# Binder substitutions at the surface of a bacterial helix-turn-helix regulator

The site on this bacterial helix-turn-helix transcriptional regulator poses a mixed chemical problem. Two tyrosines lie among small glycine, alanine and serine residues and beside a basic loop, so a binder must cover nonpolar surface while satisfying polar groups. All structures and binding effects reported here were computed, and none has been tested experimentally.

Target sequence: MNPNENIVLTEAVFYTLLALHTPLHGYGIMQETKSMTGGRLVLSAGTLYGAISSMLDKGWIKALPGEEDSRRKEYVITDTGKQVARAELNRLHELVANGEKIINKTDIL

Starting design, a 65-residue minibinder: ENFFDRFDEERFARAMDEFFERYREILLDEYRRRGEDDVTEEDIEEELFYYMDEYFDEFLEGFLQ

In silico complex, binder last:
Amino acid sequence: MNPNENIVLTEAVFYTLLALHTPLHGYGIMQETKSMTGGRLVLSAGTLYGAISSMLDKGWIKALPGEEDSRRKEYVITDTGKQVARAELNRLHELVANGEKIINKTDIL
Amino acid sequence: ENFFDRFDEERFARAMDEFFERYREILLDEYRRRGEDDVTEEDIEEELFYYMDEYFDEFLEGFLQ
């Protein structure tokens, strides 16, 4: 296993993977990512559906069968997508830990 | 073979944004014709994403041509 293989995600992709731990339509994804970031990240349609297309191709998310009366597609994260999100979270955790150590000049004693 | 290469993703995103803006204008005109006074910007945005979800497969197919 190679847990240190770096997959660097854009912010749009990472937050979309987080939001899709619950099945959501495109509007739901935009609203959830906006909510998680306190309004800072508002995905355009182009950015969102470009990310969706890419993640579908990579197998990180999947489309769910629509309800009989619904024309909206829901998406949800796959097991592969969860692994990718976990790897990114670990990478960010390392960056934060090292950054705090130097930027804050924290005494290691 | 794979239409999701890096170049195509950015072109796809721009095409989607252009389509989004075009449909926004159509939707605003429709609300005006209906005389619906209390439509919020959030209501419009929700309907625009609903349209994108509905027609995503068709949009993607047209882009691949």

Substitutions refer to the binder, and each design was compared with the best so far, called the working design.

## F4M + E46R + F56L

F4M + E46R + F56L was computed to be favorable and became the working design. Binder Leu56 and Arg46 preserved packing against target Tyr49 and Tyr27, while Met4 lost the contact with target Asp57. New hydrogen bonds to target Tyr27, Tyr49 and Lys73 may explain the gain, although no single substitution could be credited.

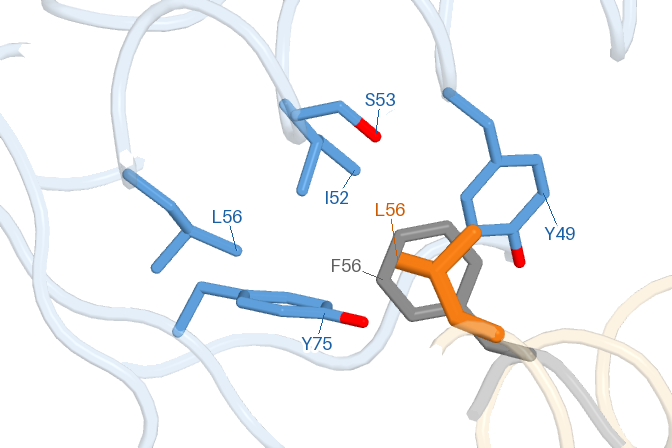
F56L near target Tyr49, Ile52 and Tyr75, with the old side chain gray, the new one orange and target residues blue. These views use one predicted model apiece and draw its polar contacts as dashes; the text counts only contacts that most of the models share.

## E9K + D17Q + E54Q

The computed effect of E9K + D17Q + E54Q was unfavorable. Binder Lys9 and Gln17 lost hydrogen bonds to target Ser54 and the Gly46 backbone, respectively. These losses apparently outweighed Gln54's added contacts with target Arg71 and Arg72.

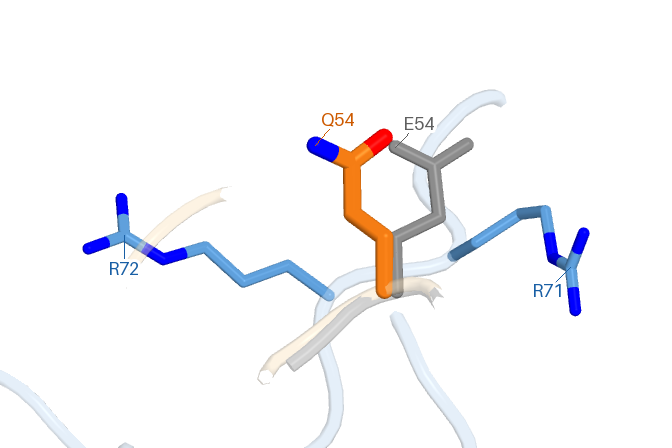
E54Q beside target Arg71 and Arg72.

## M52Q + D53S + L56R + E58P

M52Q + D53S + L56R + E58P was computed to be strongly unfavorable, with no reliable bound structure. Binder Met52, Asp53 and Leu56 had all touched target Tyr49. Replacing its nonpolar neighbors, shortening the hydrogen-bonding aspartate or putting proline in a helix could each have contributed.

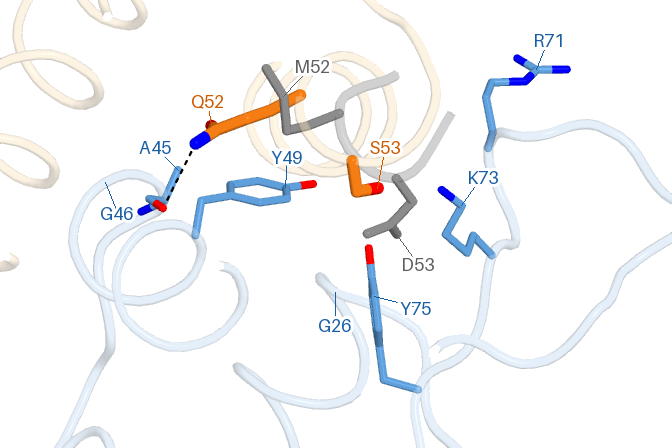
D53S and M52Q near target Gly26, Tyr49 and Tyr75.

## R6N + D29A + R46M + Y55H

R6N + D29A + R46M + Y55H, computed to be favorable, was carried forward. Of the new residues, only Met46 steadily touched the target, packing on Tyr27 as arginine had. Binder Phe20 gained contact with target Tyr49, and binder Asp53 exchanged target Arg72 and Lys73 for a hydrogen bond to Tyr75, suggesting an indirect benefit.

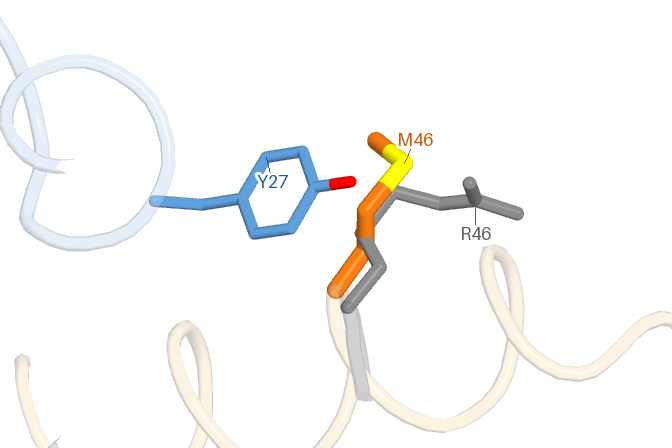
R46M beside target Tyr27.

## F49A + M52Q + L60P

For F49A + M52Q + L60P, the computed effect was strongly unfavorable, and the binder could not be placed reliably. Binder Phe49 had spanned target Gly26, Tyr27, Met30, Leu48 and Tyr49, far more than alanine could cover. Gln52 also made a neighbor of target Tyr49 polar, and Pro60 may have disrupted the helix.

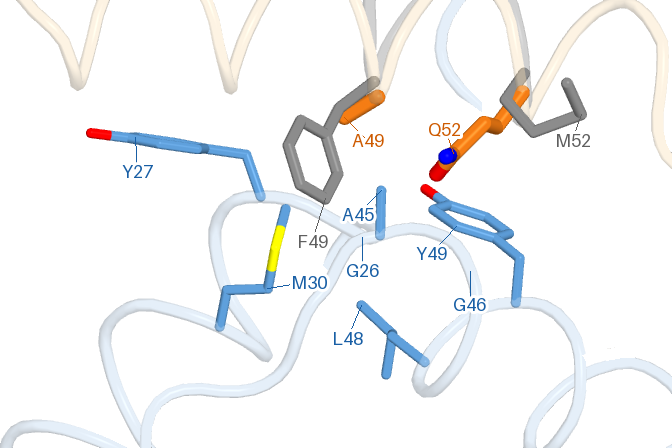
F49A and M52Q near target Tyr27, Met30, Leu48 and Tyr49.

## E25V

E25V alone was computed to be favorable and entered the working design. Neither side chain steadily touched the target, although binder Phe49 regained packing on target Ala45. The contacts offered no direct explanation.

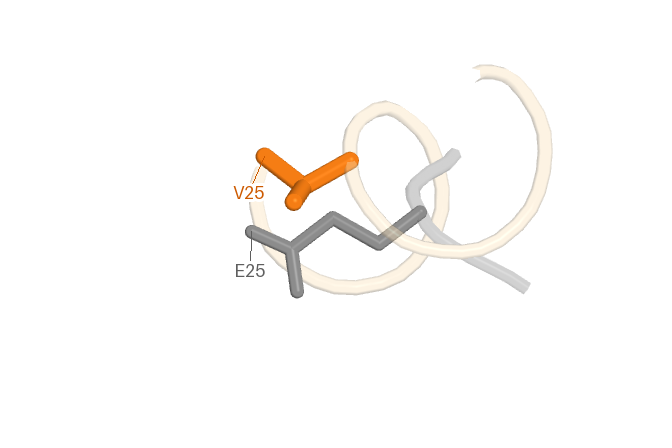
E25V, with no target residue close enough to draw.

## E1S

E1S was computed to be neutral and was not retained. The binder's first residue made no lasting target contact in either form.

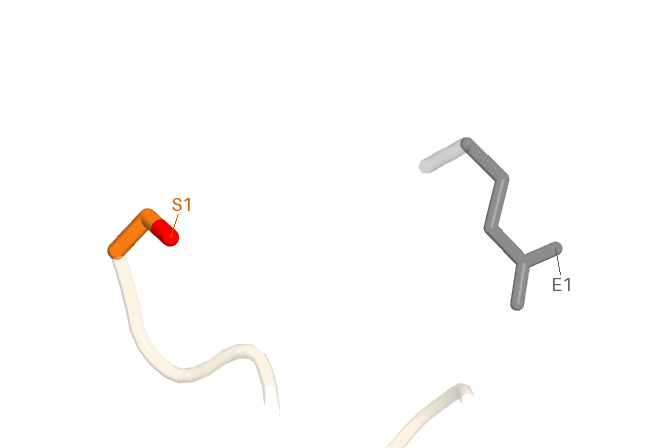
E1S, with the old binder laid onto the new pose and no target residue nearby.

## A13S + E42A + Y50F + L56V

A strongly unfavorable effect was computed for A13S + E42A + Y50F + L56V. Binder Ser13 added a hydrogen bond to the target Gly46 backbone, and Phe50 shifted from target His25 to Tyr27 and Arg72. However, Ala42 could not hydrogen-bond to target Tyr27, the shorter Val56 only grazed target Tyr49, and binder Asp53 lost its bond to target Tyr75. Weaker engagement of these tyrosines was a plausible cause.

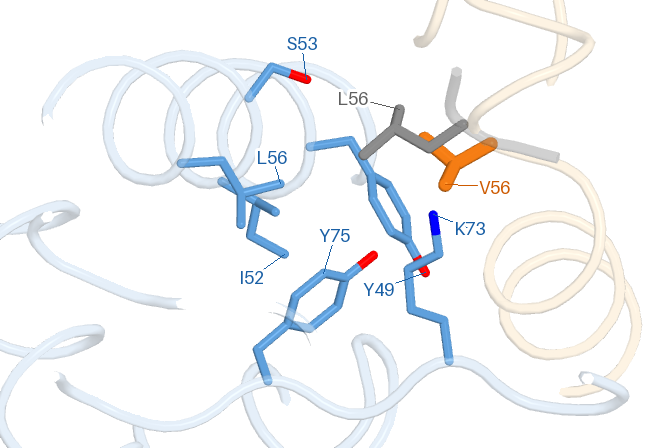
L56V near target Tyr49, Lys73 and Tyr75.

## E1S + E45A + M46R

E1S + E45A + M46R made little computed difference and was set aside. Binder positions 1 and 45 lacked steady contacts before and after, and Arg46 took over methionine's packing on target Tyr27.

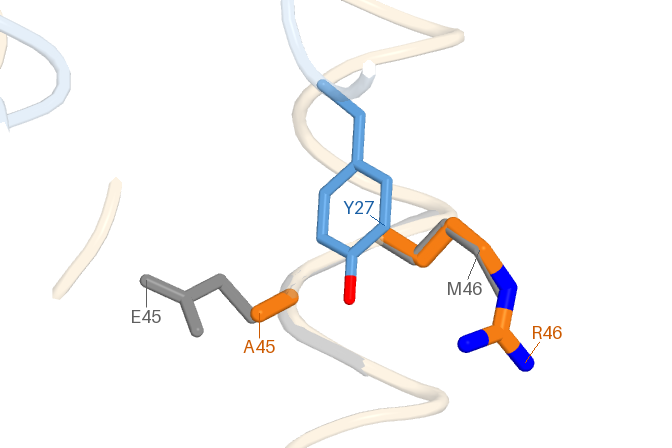
M46R and E45A near target Tyr27.

## F20N + F49Y + Y50D + L60R

F20N + F49Y + Y50D + L60R was computed to be highly unfavorable. Binder Tyr49 added hydrogen bonds to the target backbone at Leu43 and Ala45, while binder Asp50 and Arg60 formed salt bridges with target Arg72 and Asp57. Asn20, however, lost phenylalanine's packing on target Ala45 and Tyr49. The new polar contacts may not have repaid the lost nonpolar cover and the cost of shedding water.

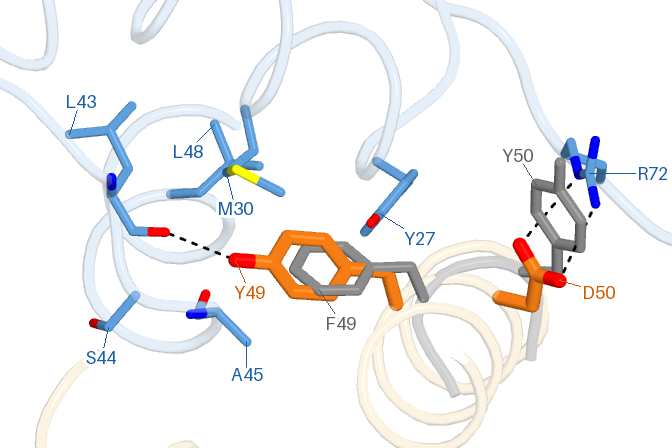
F49Y and Y50D near target Leu43, Ala45 and Arg72.

## M16I + D17N + M46E

M16I + D17N + M46E was computed to be about neutral and was not adopted. Each residue kept its predecessor's role: Ile16 packed on target Ala45, Gly46 and Tyr49, Asn17 hydrogen-bonded to the Gly46 backbone, and Glu46 lay against target Tyr27.

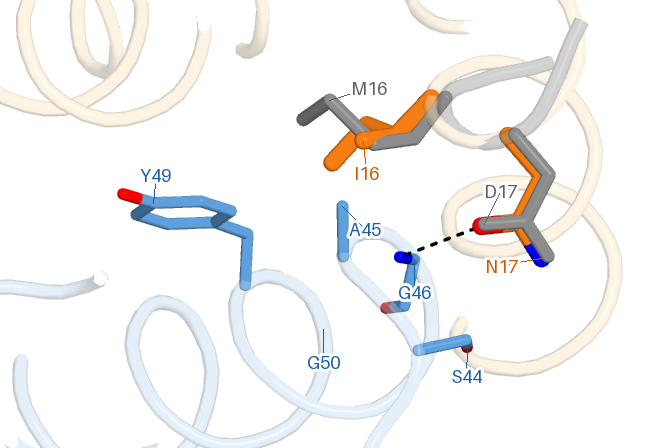
M16I and D17N near target Ala45, Gly46 and Tyr49.

## N2S + F7L + D17N + E45T

The combination N2S + F7L + D17N + E45T was computed to be unfavorable. Binder Asn17 again held the target Gly46 backbone, and Thr45 brushed target Tyr27. Ser2 lost the hydrogen bond to target Asp57 and Leu7 a slight contact with target Gly50, making the binder's N-terminal loop the likelier source of the penalty.

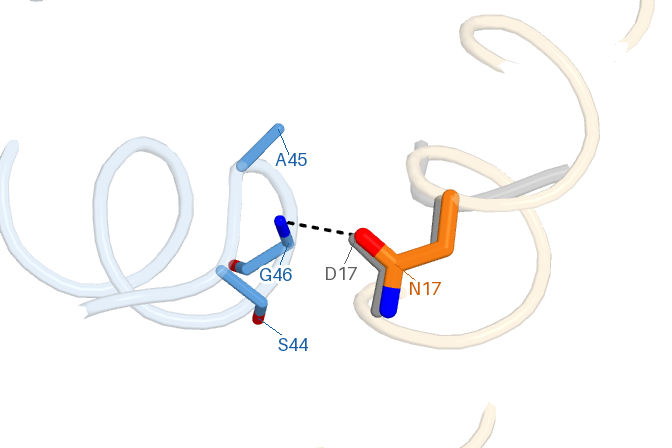
D17N beside target Ser44, Ala45 and Gly46.

## Y50R + D53W + E54D

Y50R + D53W + E54D had a severely unfavorable computed effect and yielded no dependable complex. Binder Asp53 had hydrogen-bonded to target Tyr49, Tyr75 and the Gly26 backbone, a network that bulky tryptophan was unlikely to reproduce. Arg50, replacing a tyrosine that lay on target His25, also brought positive charge near the target's basic loop.

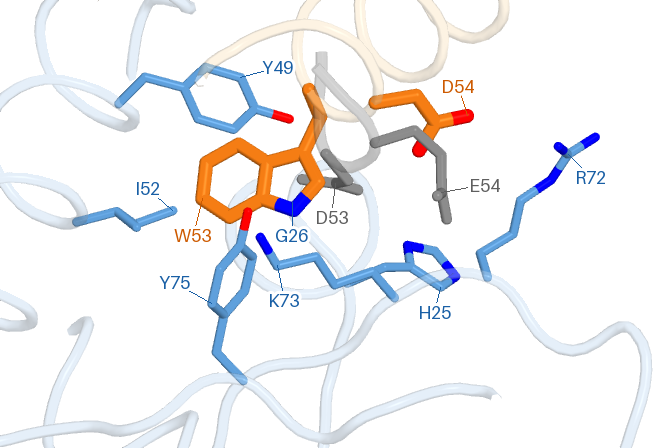
D53W and E54D, laid onto the earlier design's pose, near target Gly26, Tyr49 and Tyr75.

## M4F + N6R + V25E + E41D

M4F + N6R + V25E + E41D, which reversed three retained substitutions, was computed to be unfavorable. Binder Met4 had by now settled against target Ser53, Ser54 and Asp57, whereas Phe4 only grazed Ser54. The other positions made no steady contact, but binder Phe49 lost target Ala45, mirroring the earlier effect of E25V.

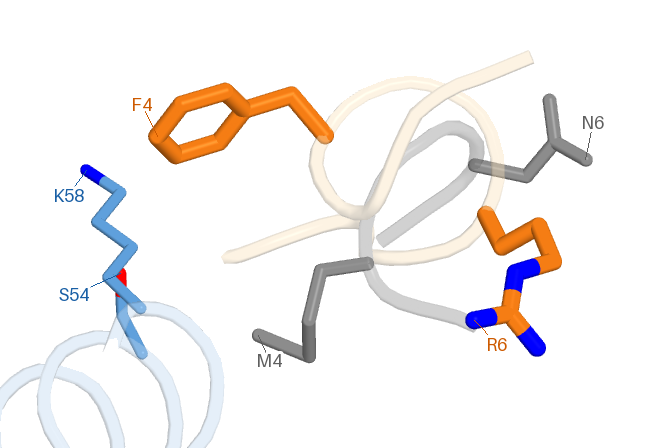
M4F and N6R near target Ser54 and Lys58, with the old binder laid onto the new pose.

## M46R

On its own, M46R was computed to be neutral and was not kept. Both long side chains packed on target Tyr27, suggesting that charge mattered little there.

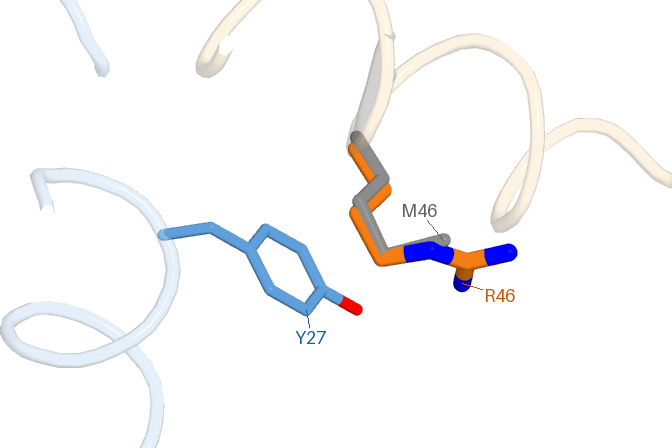
M46R beside target Tyr27.

## M4H + D17Q + F49S

The effect computed for M4H + D17Q + F49S was strongly unfavorable. Binder His4 hydrogen-bonded to target Asp57, but Ser49 lost the ring's contacts with target Gly26, Ala45 and Leu48. Gln17 again failed to bond to the target Gly46 backbone, perhaps because it is longer than aspartate or asparagine.

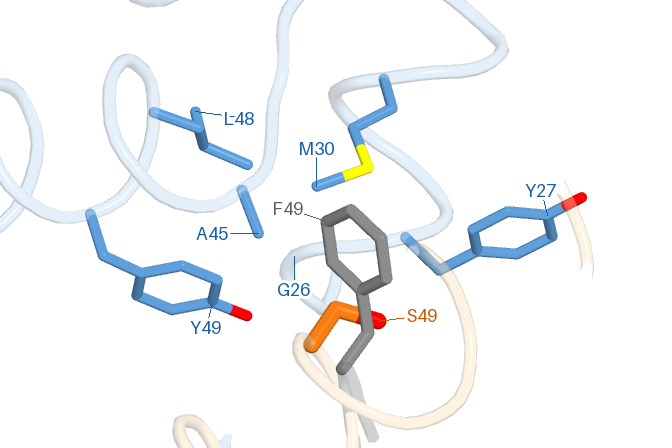
F49S near target Gly26, Tyr27, Ala45 and Leu48.

## M46I + F49W + M52Q + L60D

M46I + F49W + M52Q + L60D was computed to be highly unfavorable and gave no credible bound structure. Tryptophan may have been too large for the space binder Phe49 filled. Gln52 and Asp60 also replaced nonpolar residues that had rested on target Tyr49 and Ser53, so the cause remained unresolved.

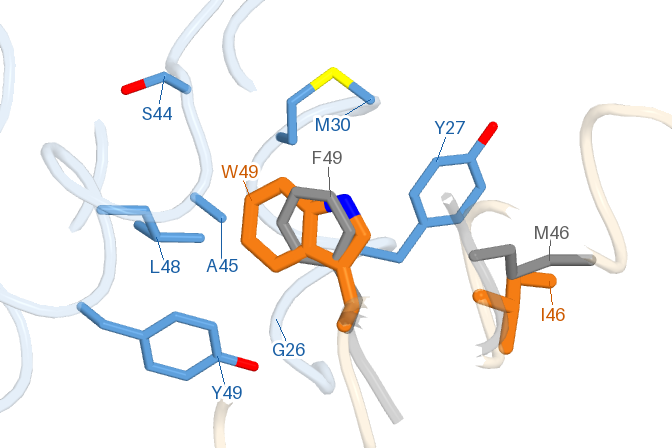
F49W and M46I near target Tyr27, Met30 and Leu48.

## A15L

A15L left computed binding essentially unchanged and was not retained. Neither residue steadily touched the target, although binder Asp17 gained a hydrogen bond to the target Ala45 backbone.

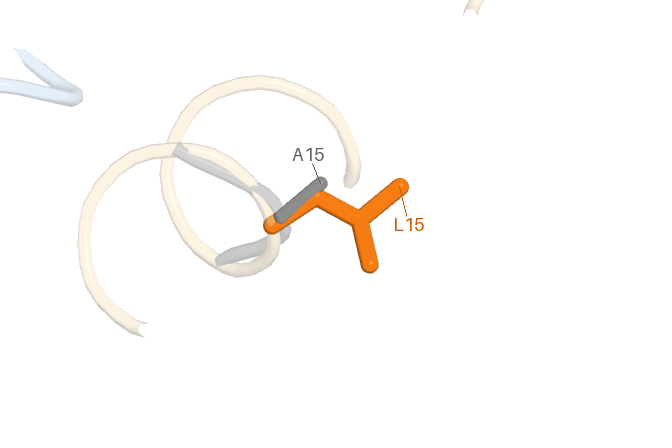
A15L, with no target residue close enough to draw.

## Final design and interface requirements

The best design carried F4M + R6N + E25V + D29A + E46M + Y55H + F56L. It was predicted to bind far better than the start, with a confidently modeled interface.

Final sequence: ENFMDNFDEERFARAMDEFFERYRVILLAEYRRRGEDDVTEEDIEMELFYYMDEHLDEFLEGFLQ

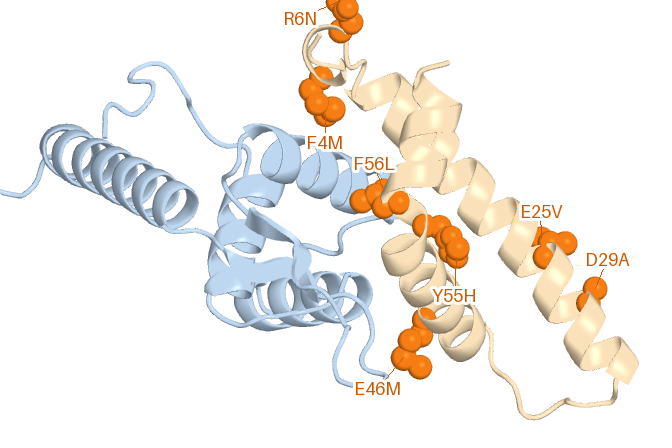
The final complex, with the target pale blue, the binder pale orange and side chains that differ from the start shown as orange spheres.

The predictions favored a nonpolar surround for target Tyr49, supplied by binder Phe12, Met16 (or isoleucine), Phe20, Phe49, Met52 and Leu56. Binder Phe49 also reached target Gly26, Tyr27, Ala45 and Leu48, while binder Asp53 anchored target Tyr49, Tyr75 and the Gly26 backbone through hydrogen bonds. Every design replacing binder Phe49, Met52 or Asp53 was computed to be strongly unfavorable, although each included other substitutions.

At the edges, the models favored aspartate or asparagine at binder position 17 for the target Gly46 backbone, Glu42 for target Tyr27, and Asn2 and Met4 near target Asp57. Binder position 46 accepted methionine, arginine or glutamate, and valine was preferred to glutamate at position 25, away from the interface. The predictions argued against resizing binder Phe49 or Asp53, placing proline in the second helix, or trading nonpolar packing for additional polar contacts.